# Reading a nanobody interface through its mutations

The starting design is a nanobody against a bacterial symmetrical bis(5'-nucleosyl)-tetraphosphatase. Its CDR2 sits on an acidic patch, while CDR3 lays two aromatic side chains against a largely hydrophobic surface.

Target: MLYKDIYSFTPTGKIENDIKAFLLKYNKEVTYKHSIRVANEARKIAVKYHVNEEKAAIAGYLHDISAIFPNEDRIVVAEQFGIEILQEEREFPMIIHQKLSKVIAKEIFKVDDEEILNAICCHTTLRKHATKMDLVLFVADKIEWDQNGAPPYLAEVKKGLEKSLEHAAFAYISYLWDRKDKLKVLHPWLEESYWQLKEIVE

Starting nanobody: EVQLLESGGGEVQPGGSLRLSCAASGFTLSKYPTHWYRQAPGKQREWVSTIFKRGTTFYAESVKGRFTISRDNAKNTLYLQMSSLRAEDTAVYYCARPDEDDPWFPVWGQGTLVTVKP

Co-folded model of the target and the binder:
Amino acid sequence: MLYKDIYSFTPTGKIENDIKAFLLKYNKEVTYKHSIRVANEARKIAVKYHVNEEKAAIAGYLHDISAIFPNEDRIVVAEQFGIEILQEEREFPMIIHQKLSKVIAKEIFKVDDEEILNAICCHTTLRKHATKMDLVLFVADKIEWDQNGAPPYLAEVKKGLEKSLEHAAFAYISYLWDRKDKLKVLHPWLEESYWQLKEIVE
Amino acid sequence: EVQLLESGGGEVQPGGSLRLSCAASGFTLSKYPTHWYRQAPGKQREWVSTIFKRGTTFYAESVKGRFTISRDNAKNTLYLQMSSLRAEDTAVYYCARPDEDDPWFPVWGQGTLVTVKP
């Protein structure tokens, strides 16, 4: 089993220290800093929209915890965990990290709250019938992205966030949808989310 | 300037073989996962195969066992060896790598046409 050593990690209960220790063991300091920014943004959004801010912060801290797995290994690691892998995820294994992060959050960090776990599991693609927590984490992650420069969609997401969580999420998903001819994949959860959010916000 | 240039396309009989090449310039091929895609007339682009930095390979089910992805790092060139070709393999074939700034939007090559006669 690849990465068997992750099970030797024992969280102390101080989540910021625990994620730092876990991620730095695999030289993922950039991911650690990104996770802190997303947790802080998720907390702010949660307050604004009356979603549990402590749960939102936890979801933010843990959403990318599977960054320890390089993209090349994610299919094999997911199979070892018994995770269903979609064809689109075989084409673009980066997306699998949302499912892998749920497993690590539950099994290593001992998170049992399904609201947190489900938000983590769809934080990259969203999902059909997304909860408010799903939307909070999704939007926070897109605002505080870990790529170079400002996100090209940032102004539209922030404008949408003035209206609702759904408008913010739709702004990002529409950015991808309008460019789907050039996308690596069109993930079915993202496509389902597009049509559902379109009905809500239009 | 990052460029991907496919070649080796052409006309072939069913059951035949063909090798496609993708010459990379402006970057080191082995530093990126690289992919083959294809697009038949009037259809959506379809993923064919991936080779990762460490050389691990993956294939779409429709080509598994018939196609082999490989690369020559000295020539900075990606290959697709196609065998047991079928009419449904007729398509424009593209190589691709991830964009530096946004992994959702690959850098695409120009494409090379493969025609398998009916």

Numbering is sequential along each chain, not an antibody scheme. Binder R54 forms salt bridges with target E72 and D73, binder W104 and F105 share target L176 and L183, and binder H35 hydrogen-bonds to target K184. All structures and binding effects here are computed, not measured, and may be mistaken.

## 1. Positions 105 and 106

Q: What follows from F to L at binder position 105 and P to L at 106?

A: The variant is a poorer predicted binder than the start. Binder L105 keeps target R179, K182 and L183 but lacks the ring's reach to Y175 and L176. Binder L106 adds a backbone hydrogen bond with target K182, while binder H35 loses its bond to target K184. The losses may outweigh the gains.

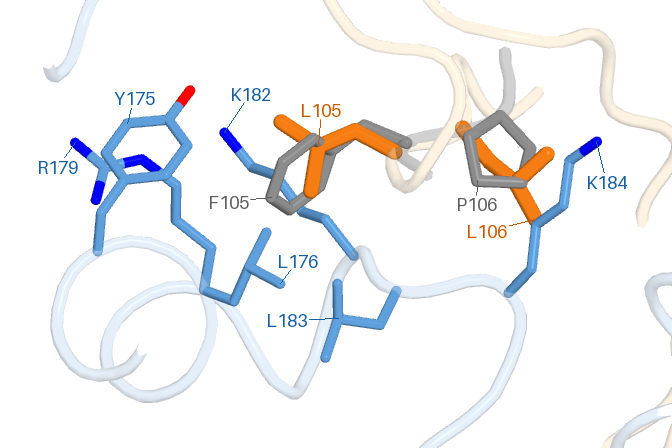
F to L at 105 and P to L at 106 near target Y175 and K184, with old side chains gray, new ones orange and target residues blue. Throughout, dashed lines are the polar contacts of just the one model drawn; the discussion ignores those that don't recur across predictions.

## 2. Positions 52, 53, 54 and 101

Q: How about F to D at position 52, K to L at 53, R to A at 54 and D to G at 101?

A: This is expected to hurt greatly, and the start remains the running best. The variant cannot be placed reliably on the target. Removing the arginine that pairs with target E72 and D73, while adding an acid nearby, plausibly spoils the charge match.

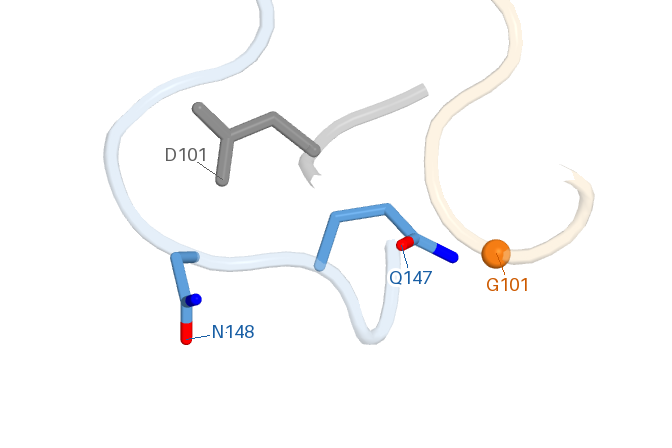
D to G at 101, overlaid on the earlier pose beside target Q147 and N148.

## 3. Positions 101 and 102

Q: What do D to R at position 101 and D to M at 102 do?

A: They are computed to be favorable and are carried forward. The aspartates made little contact. Now binder R101 rests on target W145 and hydrogen-bonds to the backbone of N148 and A150, while binder M102 lies against target W145, P152 and Y153. Longer side chains seem to reach an underused, ring-rich surface.

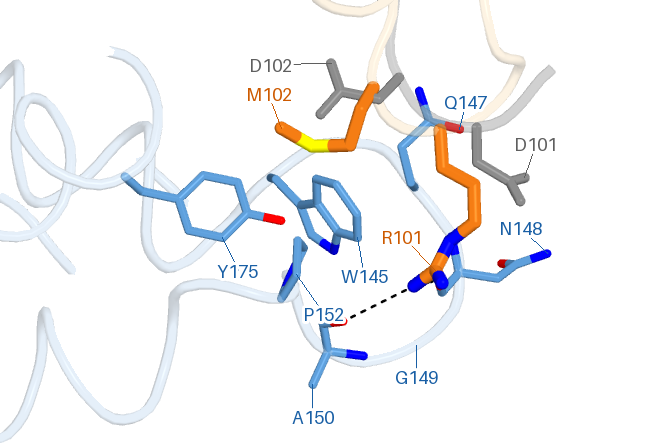
D to R at 101 and D to M at 102 near target W145, N148 and P152.

## 4. Positions 52 and 105

Q: How does the running best respond to F to Y at position 52 and F to P at 105?

A: The pair is predicted to be strongly deleterious and is dropped. No dependable pose emerges to explain why. Proline removes the ring that lay on target Y175 and L176 and may distort CDR3, though the tyrosine could also contribute.

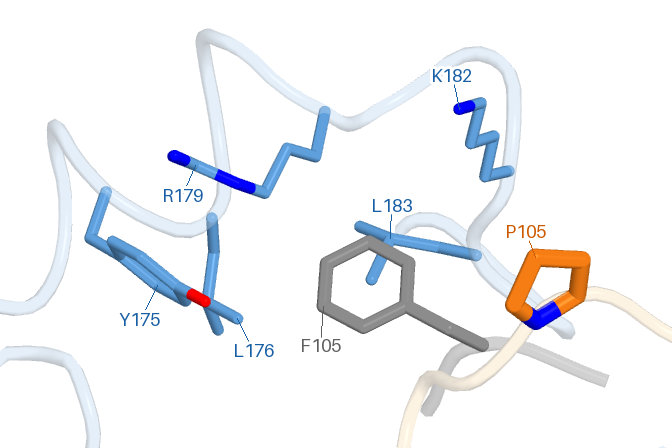
F to P at 105 with target Y175, L176 and R179.

## 5. Positions 101, 102, 105 and 106

Q: What of R to G at position 101, M to N at 102, F to L at 105 and P to L at 106?

A: This is a far poorer predicted binder. Binder G101 and N102 only graze the target, giving up the packing on its W145, P152 and Y153, and binder L105 again falls short of target Y175 and L176. Shedding so much CDR3 contact probably explains the result.

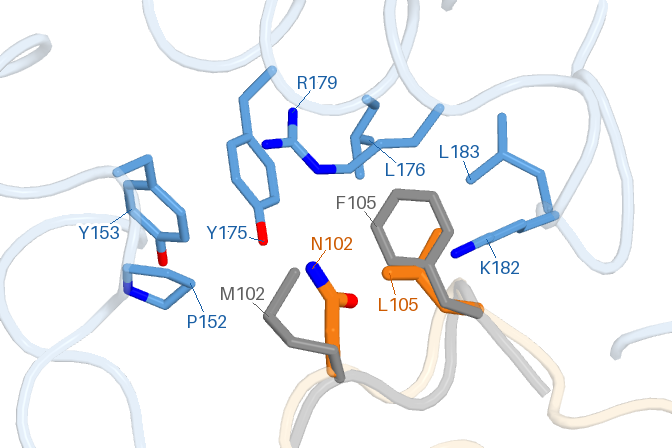
F to L at 105 and M to N at 102 near target P152, Y153 and Y175.

## 6. Positions 52 and 58

Q: What happens with F to L at position 52 and F to P at 58?

A: The mutations are computed to be unfavorable. Binder L52 keeps target E72 but loses N71 and P93, and binder P58 leaves target I75. Binder R54 and T56 each lose a hydrogen bond to target E72, suggesting a loosened CDR2.

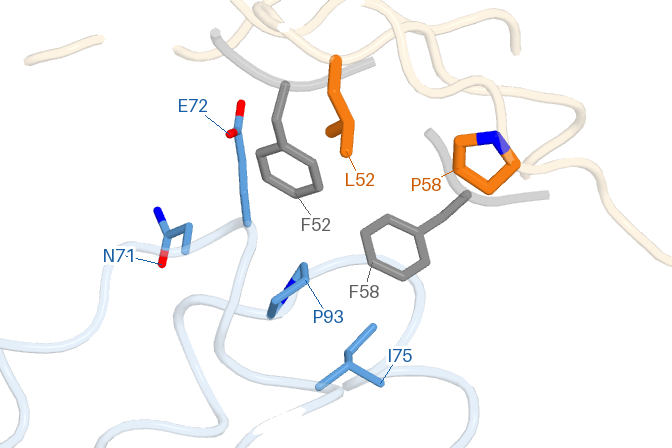
F to L at 52 and F to P at 58 beside target N71, E72, I75 and P93.

## 7. Positions 52, 53, 100 and 106

Q: And F to N at position 52, K to Y at 53, E to P at 100 and P to E at 106?

A: Together they are expected to hurt badly. Binder E106 gains a salt bridge with target K184 and a backbone bond with K182. However, binder N52 makes no lasting contact, and binder W47 comes off target E91. One attractive charge pair apparently cannot offset the rest.

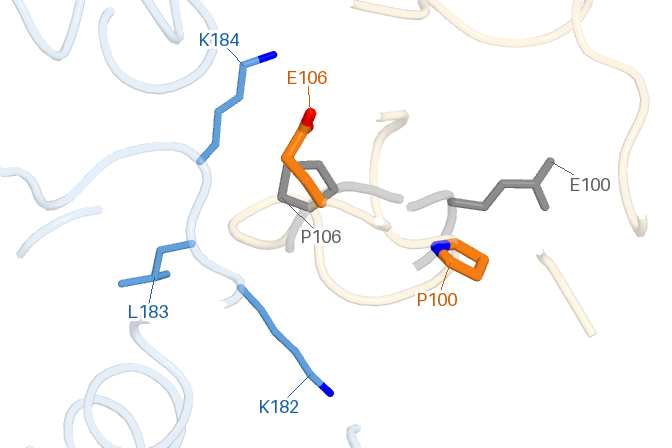
P to E at 106 and E to P at 100, with target K182, L183 and K184.

## 8. Positions 53, 54, 101 and 104

Q: What comes of K to N at position 53, R to D at 54, R to A at 101 and W to V at 104?

A: The set is predicted to be highly deleterious, so variant 3 remains the running best. Without a trustworthy pose, reasons are tentative. Binder D54 may repel target E72 and D73, and valine is probably too small to span target F92, I95 and L176 as tryptophan does.

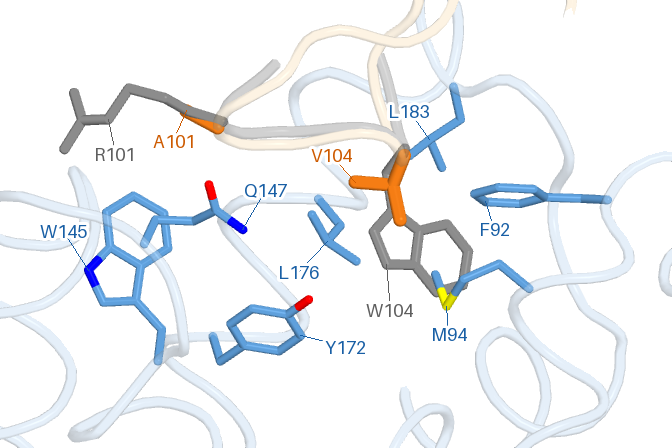
W to V at 104 and R to A at 101 near target F92, W145 and L176.

## 9. Positions 52 and 106

Q: How do F to G at position 52 and P to S at 106 fare?

A: They give a better predicted binder, the new running best. Binder G52 hardly meets the target, but the backbones of binder K53 and T56 now hydrogen-bond to target E72, perhaps because glycine lets the loop settle closer. Binder S106 trades packing on target K184 for a backbone bond with K182. Neither mutation can be credited alone.

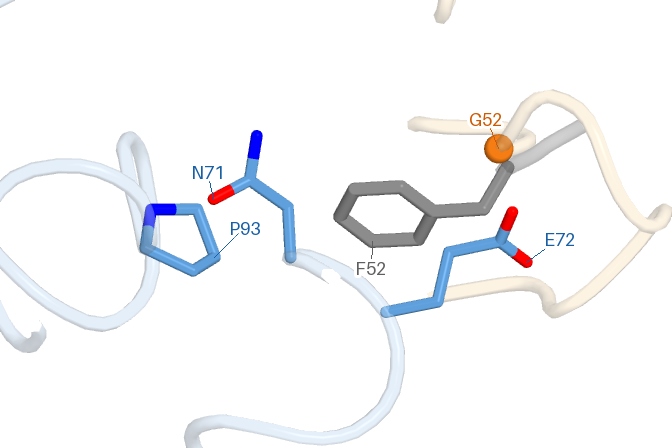
F to G at 52 beside target N71, E72 and P93.

## 10. Positions 101 and 102

Q: What is the effect of R to D at position 101 and M to N at 102?

A: It is computed to be very unfavorable. Binder D101 lacks the arginine's bonds to the target backbone, and binder N102 loses the methionine's packing on target P152, Y153 and Y175. A short polar amide is probably a poor match for those rings.

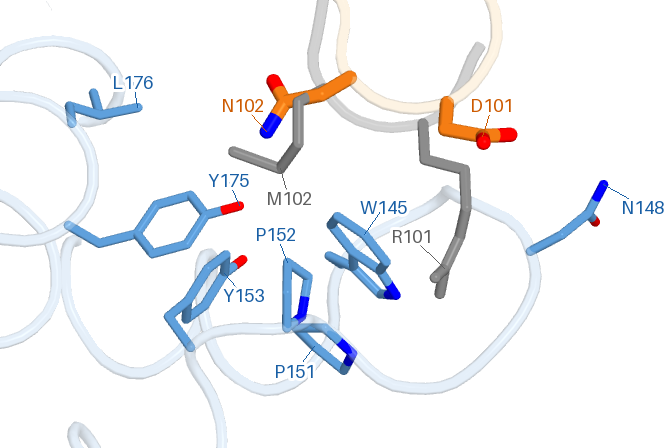
R to D at 101 and M to N at 102 near target W145, P152 and Y153.

## 11. Positions 54 and 105

Q: What about R to M at position 54 with F to Y at 105?

A: This variant is a poorer predicted binder. Binder Y105 keeps the ring's contacts and adds a hydrogen bond to the backbone of target Y175. Uncharged binder M54, however, loses both salt bridges to target E72 and D73, which seems the likelier cause.

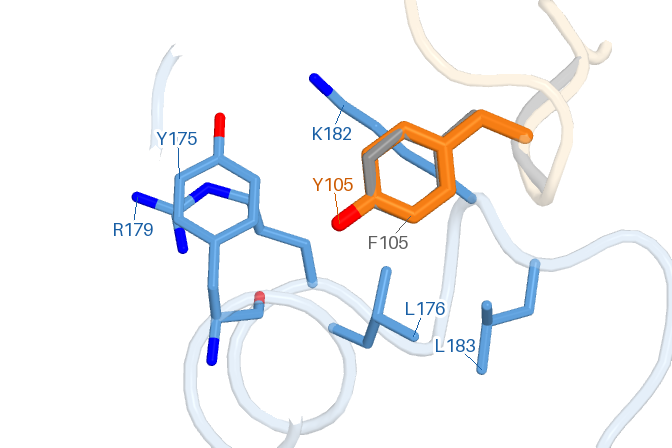
F to Y at 105 among target Y175, L176 and R179.

## 12. Positions 98 and 106

Q: Where do P to D at position 98 and S to P at 106 lead?

A: They are predicted to be beneficial and join the running best. Binder D98 replaces simple packing on target K184 with a salt bridge. Restored binder P106 gives up the serine's backbone bond but lies against that lysine, and binder H35 bonds to it again. Surrounding this positive charge with complementary partners plausibly drives the gain.

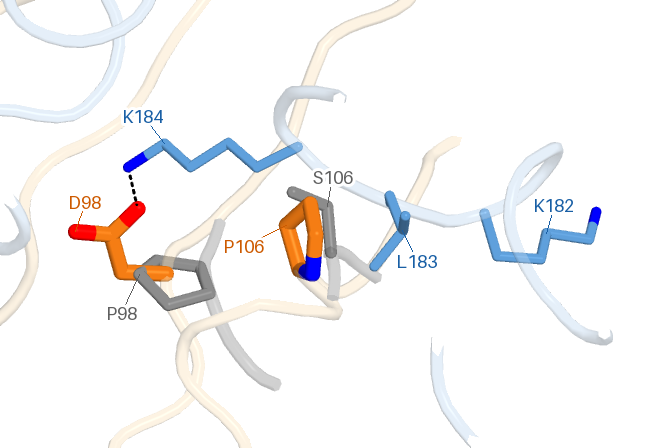
S to P at 106 and P to D at 98 beside target K182, L183 and K184.

## 13. Positions 52, 100, 101 and 105

Q: What results from G to F at position 52, E to D at 100, R to D at 101 and F to L at 105?

A: The combination is expected to help, and all four are kept. Binder F52 regains target N71 and E72, binder D101 lies on target W145 and Q147, and binder Y37 gains a bond to the backbone of target K184. Yet CDR2 loses three backbone bonds, binder D100 only brushes target Q147, and binder L105 loses target Y175 and L176.

These mixed contacts do not clearly explain the gain. D101 and L105 both appeared in poorer variants, so their context seems to matter.

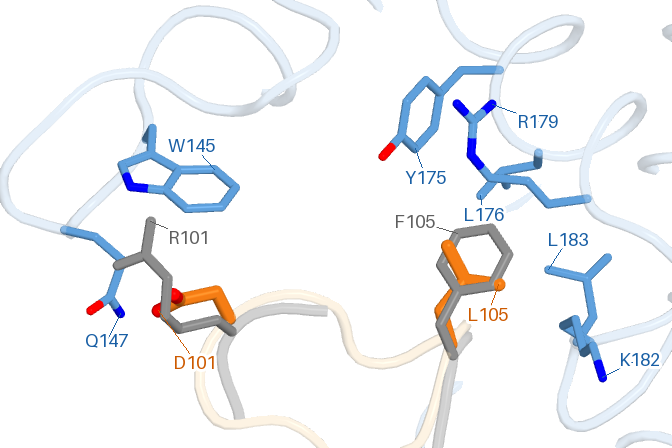
F to L at 105 and R to D at 101 near target W145, Q147 and R179.

## 14. Positions 54 and 104

Q: How do R to N at position 54 and W to D at 104 compare with the running best?

A: They are predicted to be deleterious. Binder N54 hydrogen-bonds to target E72 but forms no salt bridges. Binder D104 keeps target F92 and the backbone bond with K184, but loses I95, T124, T125, L176, H187 and L190. A small acid likely suits this mostly nonpolar pocket poorly.

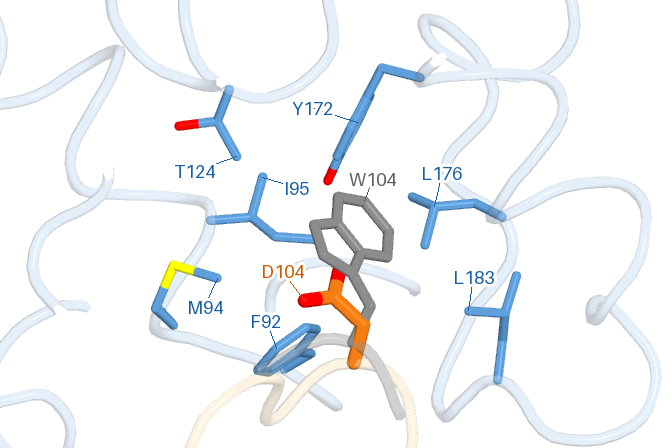
W to D at 104 among target F92, I95, T124 and L176.

## 15. Positions 98 and 105

Q: What do D to W at position 98 and L to V at 105 bring?

A: They are computed to be strongly unfavorable. Binder W98 touches target E91, F92 and K184 but cannot form the salt bridge. The pose shifts, binder V105 leaves target R179 and L183, and binder H35 and Y37 lose their bonds to target K184. The bulky ring may crowd the lysine's other partners.

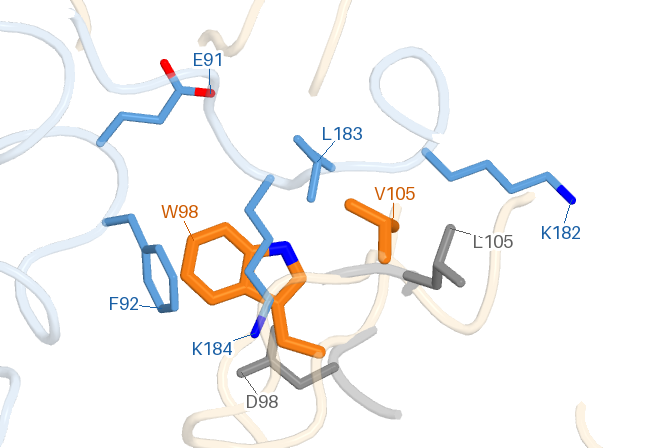
L to V at 105 and D to W at 98 near target E91, F92 and K184, with the old binder overlaid on the new pose.

## What the predictions favor

Variant 13 is the overall best and a far better predicted binder than the start. Its net mutations are P to D at position 98, E to D at 100, D to M at 102 and F to L at 105.

Final nanobody: EVQLLESGGGEVQPGGSLRLSCAASGFTLSKYPTHWYRQAPGKQREWVSTIFKRGTTFYAESVKGRFTISRDNAKNTLYLQMSSLRAEDTAVYYCARDDDDMPWLPVWGQGTLVTVKP

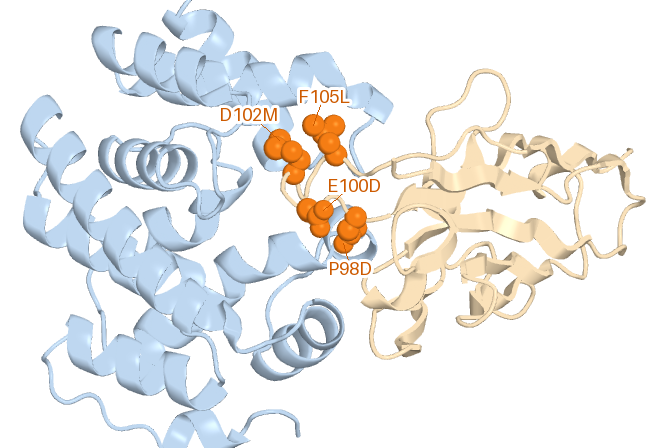
The final complex, with the target pale blue, the binder pale orange and side chains that differ from the start as orange spheres.

In the binder's CDR3, the predictions favor a large aromatic at 104 for the pocket around target F92, I95 and L176, and a long hydrophobic side chain at 102 for target P152, Y153 and Y175. They also favor matched charges: binder R54 against target E72 and D73, and binder D98 against target K184, supported by binder H35, Y37 and P106.

Other binder positions depend on context: F or G at 52, R or D at 101, and F or L at 105 all appear in running bests. The predictions argue against losing the positive charge at 54, shrinking 102 or 104, adding bulk at 98, or placing proline at 58 or 105. Because every variant combines mutations, each of these preferences is an inference.